# Editing a minibinder against Arabidopsis ABCG3

Target sequence, from Arabidopsis thaliana ABC transporter G family member 3 (ABCG3): IAWKDLTVTMKGKRKYSDKVVKSSNGYAFPGTMTVIMGPAKSGKSTLLRALAGRLPPSAKMYGEVFVNGSKSHMPYGSYGFVERETQLIGSLTVREFLYYSALLQLPGFLFQKRSVVEDAIQAMSLSDYANKLIGGHCYMKGLRSGERRRVSIARELVMRPHILFIDEPLYHLDSVSALLMMVTLKKLASMGCTLVFTIYQSSTEVFGLFDRICLLSNGNTLFFGETLACLQHFSNAGFPCPI

Starting minibinder, 87 residues: SPEDLQRLAEKIIELTREVFRALLLAKQGDPETALRKIEDLERKLQELEDEIGKYSPEEAKRLQDEVEKLRRMLEYIRKLIEFLLRE

Predicted starting complex, target first:
Amino acid sequence: IAWKDLTVTMKGKRKYSDKVVKSSNGYAFPGTMTVIMGPAKSGKSTLLRALAGRLPPSAKMYGEVFVNGSKSHMPYGSYGFVERETQLIGSLTVREFLYYSALLQLPGFLFQKRSVVEDAIQAMSLSDYANKLIGGHCYMKGLRSGERRRVSIARELVMRPHILFIDEPLYHLDSVSALLMMVTLKKLASMGCTLVFTIYQSSTEVFGLFDRICLLSNGNTLFFGETLACLQHFSNAGFPCPI
Amino acid sequence: SPEDLQRLAEKIIELTREVFRALLLAKQGDPETALRKIEDLERKLQELEDEIGKYSPEEAKRLQDEVEKLRRMLEYIRKLIEFLLRE
Repeated sequence: IAWKDLTVTMKGKRKYSDKVVKSSNGYAFPGTMTVIMGPAKSGKSTLLRALAGRLPPSAKMYGEVFVNGSKSHMPYGSYGFVERETQLIGSLTVREFLYYSALLQLPGFLFQKRSVVEDAIQAMSLSDYANKLIGGHCYMKGLRSGERRRVSIARELVMRPHILFIDEPLYHLDSVSALLMMVTLKKLASMGCTLVFTIYQSSTEVFGLFDRICLLSNGNTLFFGETLACLQHFSNAGFPCPI
Repeated sequence: SPEDLQRLAEKIIELTREVFRALLLAKQGDPETALRKIEDLERKLQELEDEIGKYSPEEAKRLQDEVEKLRRMLEYIRKLIEFLLRE
């Protein structure tokens, strides 16, 4: 996937300064992890949604998005999008929820019922939780937020997407869980899935796992390139928090 | 009471598992039996929702949210089964 001169405006605030993403350029190669980083209000979530075709009605997109050299053309069912907060069914176990999601997906010409679900459980390190209730409140005790985050990603994996967009995969994870998440996602990418996700901040260990970085600030792309080039670029100028 | 709401939550869990089993039955090639099972489960869900409705919205909000999710699940599965019964 690639984007060129991508600008996103939001209706209804001020007529001229409502640009949330300003002439962004970038790309993600197949089987890699491309990370959109930036502070709050940097436009990272808006850029992610623009690439996935998930902008709200109040937003307008200008510029071009290319998938495999074709403009804005992702086949139905070829991509997944993981929201920052996703609705899970608390009265199902993890395995049941993933199986239910797989059975309801139209019409993956592939319906390898148990195999797809077990692969997703394994891929997201959910084996110890597979028969546990998802829950999420005091009357239905179940998973904590980190495990719920992995379930929300695993749900999208049952579609076997070629591209997976994730809004803040490390949200509310402690540093050990965050590192494990990123190792898990890097392995997933190496198996052929293209990952594009947003990150508010990362540790040094997590940062080293990214293939490419799109660094945003106030809608502007401050850097786009390989992780090593990013480290060299900012070590000469002092790399700011949260990196 | 908290004990009553916990018991209702357990009923939601049991009902959800029966809905899941009905889906499996339909996929195993018996969508006609699965549809009858779904119709019974829809009735049981309404009875459960009515029982939950005896509590204030503030007390029962979490359970009402779960019931709504289950209702959407039932609705989706009914449409799937009806599709399987068409030839």

The target site has a helical part (E96, Y99, Y100, L103, L104, L110) and a loop part (I89, S91, L92, L133, H137 through M140). The binder faces it with helices 1 and 3. All structures and binding outcomes here are computed, not measured.

Each variant is made from, and compared with, the best design so far. Edits are always to the binder.

## R21E and L24E

Problem: Evaluate R21E with L24E: better binder, worse binder, or equivalent?

Solution: A better binder is predicted, and both helix 1 edits carry forward. Position 21 has no steady target contact before or after, while E24 gives up the leucine's packing against target Y99 and L103. Binder L23 replaces F20 against target Y99, F20 reaches target L92, and binder R17 hydrogen bonds to the backbone of target S91. These adjustments may outweigh the loss, but neither edit can be credited alone.

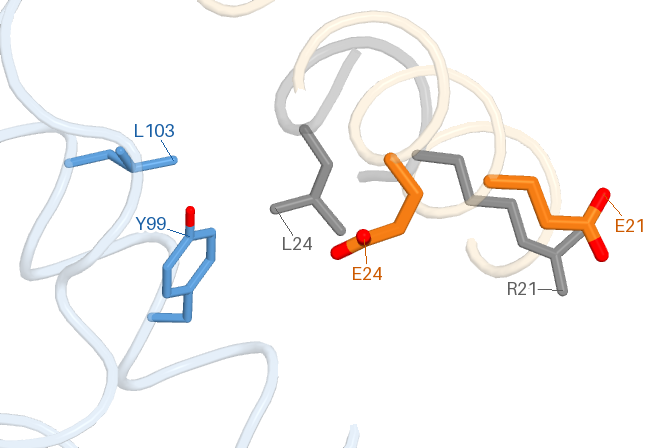
L24E and R21E with target Y99 and L103; old side chains are gray, new ones orange and target residues blue. Dashes in these pictures mark polar contacts in a single prediction; the text follows the consensus of the predictions, so the two can differ.

## R62L

Problem: Any binding penalty from R62L?

Solution: None is predicted, and no bonus either, so R62 stays. This helix 3 arginine rests against target H137. Leucine keeps that contact and adds target Y139. Elsewhere, contacts with target F109 appear and binder T16 loses its packing with target S91, so gains and losses may cancel.

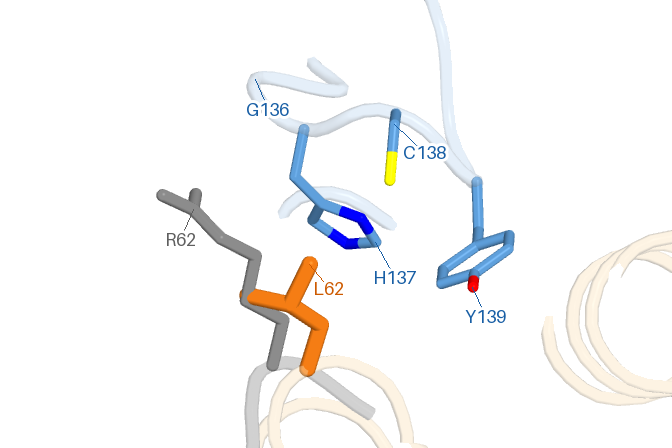
R62L with target H137, C138 and Y139.

## Q6F

Problem: Weaker or stronger: the binder with Q6F?

Solution: Far weaker in the prediction, so Q6 stays. In helix 1, glutamine lies against target Y139 and hydrogen bonds to its backbone. With phenylalanine, the binder cannot be placed reliably. The ring cannot make that bond and may be too bulky, though no dependable structure confirms the cause.

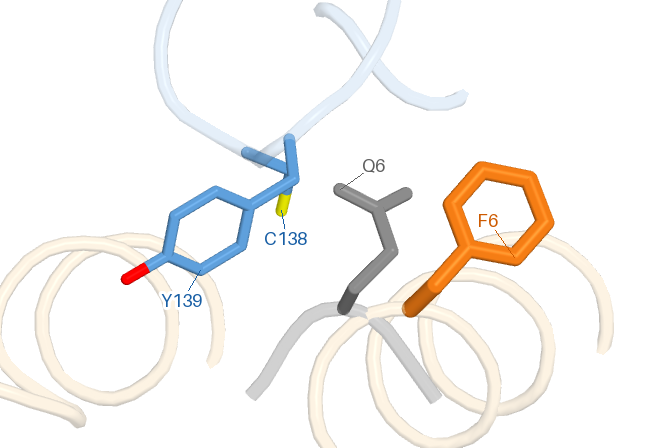
Q6F with target C138 and Y139.

## E24L, R72E and M73W

Problem: Is complex formation favoured or disfavoured by E24L, R72E and M73W?

Solution: Neither; predicted binding is about the same, and the variant is set aside. L24 regains target L103. In helix 3, W73 meets target I89 and L104, where methionine met L92 and Y100, and E72 loses arginine's faint contact with target Y100. The binder shifts, exchanging contacts without an evident net gain.

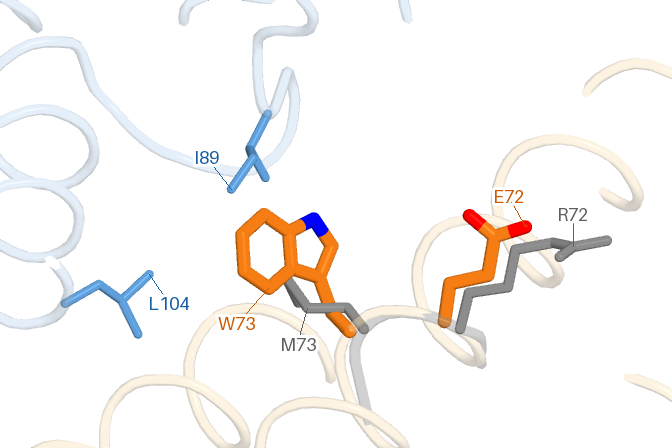
M73W and R72E with target I89 and L104, the old binder overlaid on the new pose.

## E24L and M73W

Problem: Any binding benefit from E24L with M73W?

Solution: Yes, a predicted benefit, and both edits carry forward. W73 again reaches target I89 and L104, while L24 meets target L103 and L110. As the binder shifts, its F20 leaves target E96 and gains I89 and Y100. Nonpolar side chains plausibly suit this largely hydrophobic patch, though the two edits share the credit.

Only R72E separates this variant from the previous one, so glutamate at 72 appears costly despite making no steady contact.

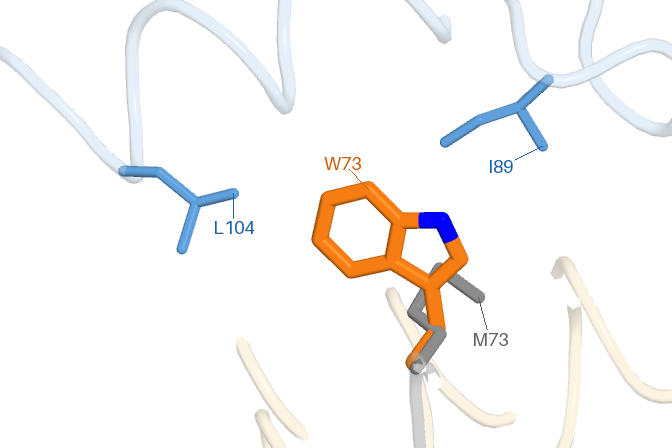
M73W with target I89 and L104, the old binder overlaid on the new pose.

## E59R, R62Y and Q64R

Problem: Do E59R, R62Y and Q64R reduce binding to the target?

Solution: Yes, they reduce predicted binding and are dropped. Along helix 3, position 59 still grazes target Y139, 62 still meets target H137, and 64 has no steady partner. Binder Q6 and L63 lose packing with target Y139, and binder E66 loses its hydrogen bond to target H137. New bonds to the target backbone at L88 and G90 apparently do not compensate.

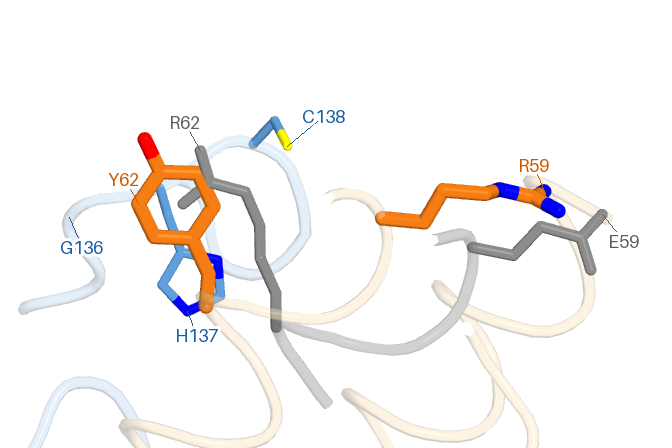
R62Y and E59R with target G136, H137 and C138.

## I13F, E21R and R72E

Problem: Evaluate I13F, E21R and R72E: better binder, worse binder, or equivalent?

Solution: A far worse binder is predicted, and none is kept. F13 touches target S91 and M140 as isoleucine does, while positions 21 and 72 stay peripheral. Binder Q6 loses its bond to target Y139, and binder I12 and T16 lose target M140 and L92, respectively. The larger ring may disturb how helix 1 sits, although the charge reversals could contribute.

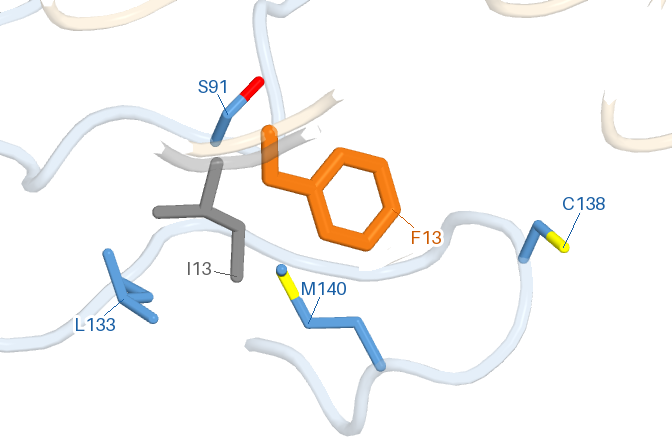
I13F with target S91, L133, C138 and M140.

## E21L and R72E

Problem: Any binding penalty from E21L with R72E?

Solution: Yes, a predicted penalty, so both are dropped. Like glutamate, L21 only brushes target Y100, and position 72 still lacks a steady partner. Farther away, binder Q6, I12 and R62 lose packing with target Y139, M140 and H137, respectively. The result fits a cost from R72E, but contacts at the edited positions do not explain it.

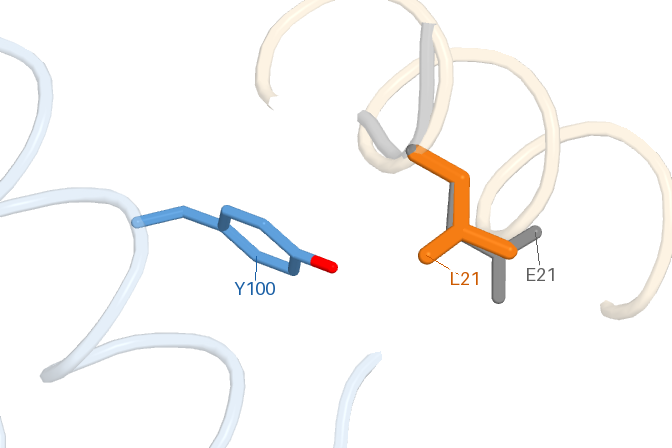
E21L with target Y100.

## E10R, E21R and R72E

Problem: Weaker or stronger: the binder with E10R, E21R and R72E?

Solution: Weaker, as modelled, and the edits are discarded. None of these positions engages the target firmly, before or after. Binder L63 gains target C138, but binder I12 and E66 lose target M140, and R62 loses target H137. The variant with I13F shares E21R and R72E and suffers more, which suggests that F13 has its own cost.

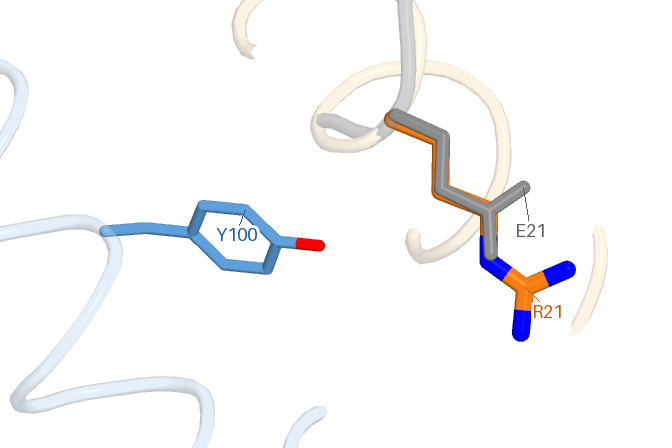
E21R with target Y100.

## R62L alongside L24 and W73

Problem: Is complex formation favoured or disfavoured by R62L in the current design?

Solution: Slightly favoured in the prediction, and the edit carries forward. Leucine again keeps target H137 and adds Y139, this time with no contact changes elsewhere. A compact nonpolar side chain plausibly fits these rings. Since the same edit is neutral earlier, its small benefit seems to depend on the surrounding design.

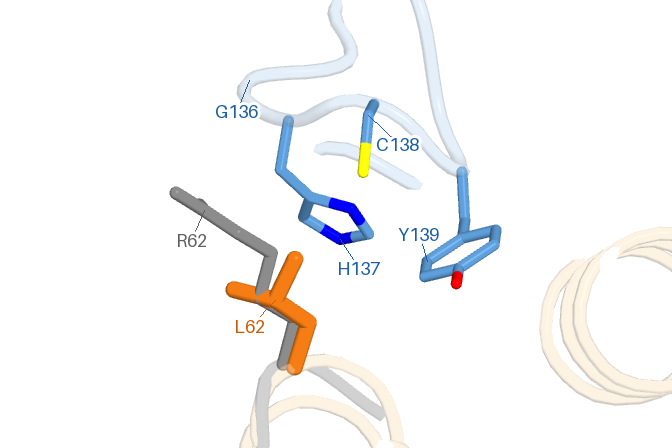
R62L with target G136, H137, C138 and Y139.

## V19L and L62Y

Problem: Any binding benefit from V19L with L62Y?

Solution: None. The pair is a predicted liability and is dropped. Position 19, in helix 1, makes no steady target contact either way. Y62 keeps target H137 but loses Y139, and binder T16 loses its hydrogen bond to target S91, among other changes. Both variants with Y62 fare worse, hinting at a poor fit, but neither isolates it.

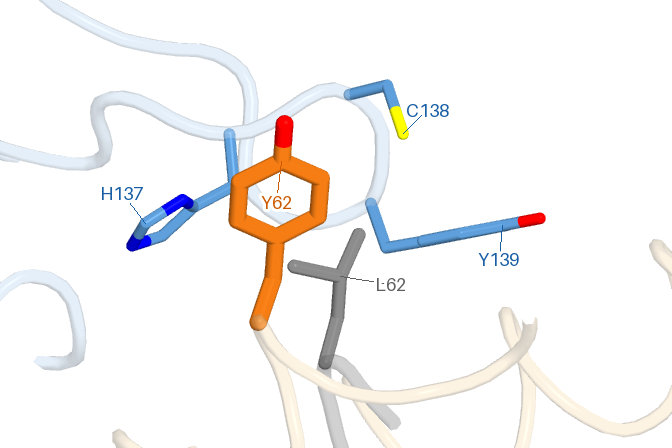
L62Y with target H137, C138 and Y139.

## E21R, L62R and R72D

Problem: Do E21R, L62R and R72D reduce binding to the target?

Solution: Yes, computed binding falls, and none is kept. R62 meets target C138 in place of H137 and Y139, while binder Q6 loses both its bond and its packing with target Y139. Positions 21 and 72 stay peripheral. A looser hold on this loop may explain the decline, as may another acidic residue at 72.

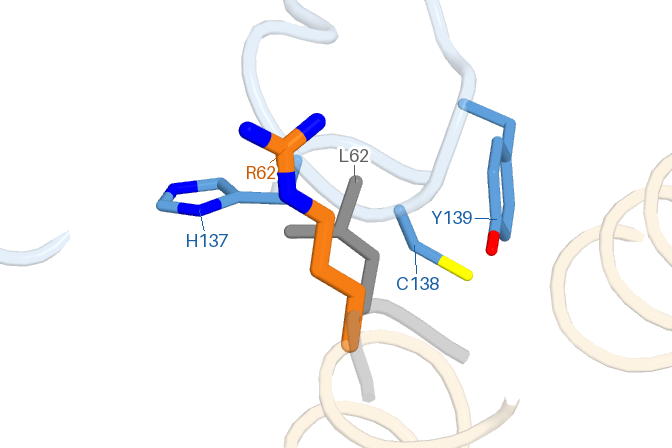
L62R with target H137, C138 and Y139.

## E21R, L62E and R72E

Problem: Evaluate E21R, L62E and R72E: better binder, worse binder, or equivalent?

Solution: A worse binder is expected, so the best design so far stands. E62 retains target H137 but not Y139, and binder T16 loses its bond to target S91. Positions 21 and 72 gain no contacts. Glutamate probably covers the rings less well than leucine, but its effect cannot be separated from the charge reversals.

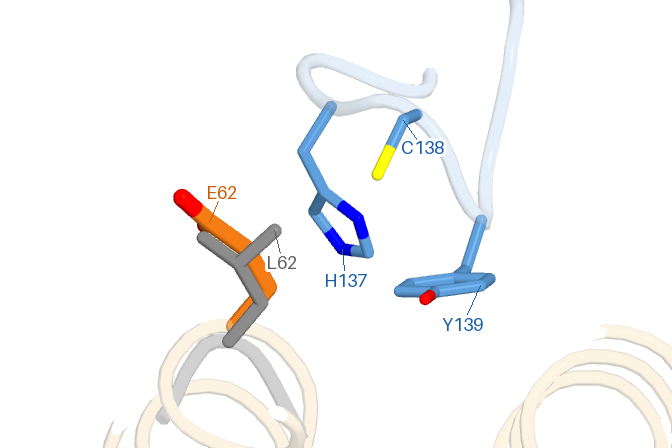
L62E with target H137, C138 and Y139.

## A9L and L24Y

Problem: Any binding penalty from A9L with L24Y?

Solution: Yes, a large predicted penalty, and both are dropped. Beforehand, the small A9 sits against target Y139, and L24 lies among target Y99, L103 and L110. With both helix 1 side chains enlarged, no reliable bound arrangement emerges. Crowding at either position is plausible but unconfirmed.

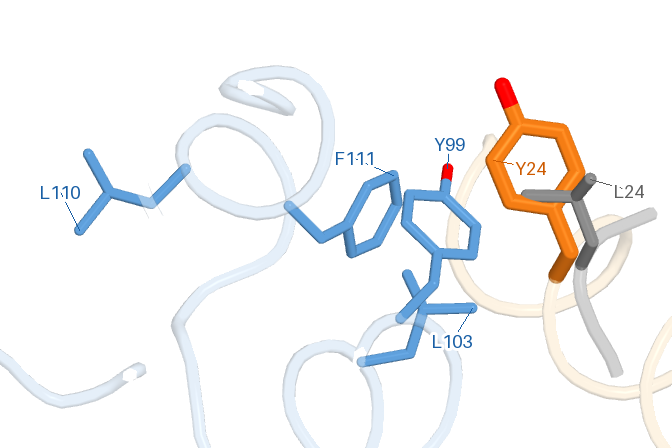
L24Y with target Y99, L103, L110 and F111.

## The resulting design: R21E, R62L and M73W

The overall best design comes from the second R62L variant, with position 24 back at its original leucine. It is predicted to bind far better than the start, with moderate confidence in the modelled interface.

Final sequence: SPEDLQRLAEKIIELTREVFEALLLAKQGDPETALRKIEDLERKLQELEDEIGKYSPEEAKLLQDEVEKLRRWLEYIRKLIEFLLRE

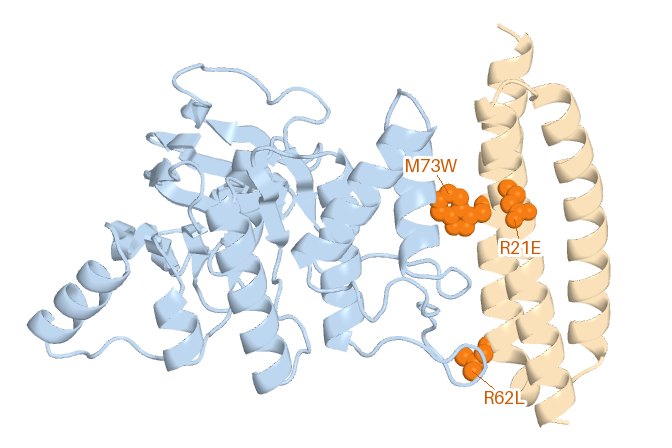
The final complex, with the target pale blue, the binder pale orange and side chains that differ from the start as orange spheres.

## What this target wants

The predictions favour nonpolar coverage of the target's helical patch and nearby I89 and L92, supplied by binder F20, L23, L24 and W73. Around target H137, Y139 and M140, they favour keeping a small A9 and aliphatic L5, I12, I13 and L63, with a slight preference for leucine at 62.

Polar contacts complete the modelled interface. Binder Q6 and K27 hydrogen bond to the target backbone at Y139 and L103, binder T16 and E66 bond to target S91 and H137, and binder R17 forms a salt bridge with target E96.

The predictions argue against phenylalanine at 6 and against an acidic residue at 72, even though that position has little contact with the target. F13, Y62, E62, and L9 paired with Y24 also merit caution, although each is seen only in combination with other edits.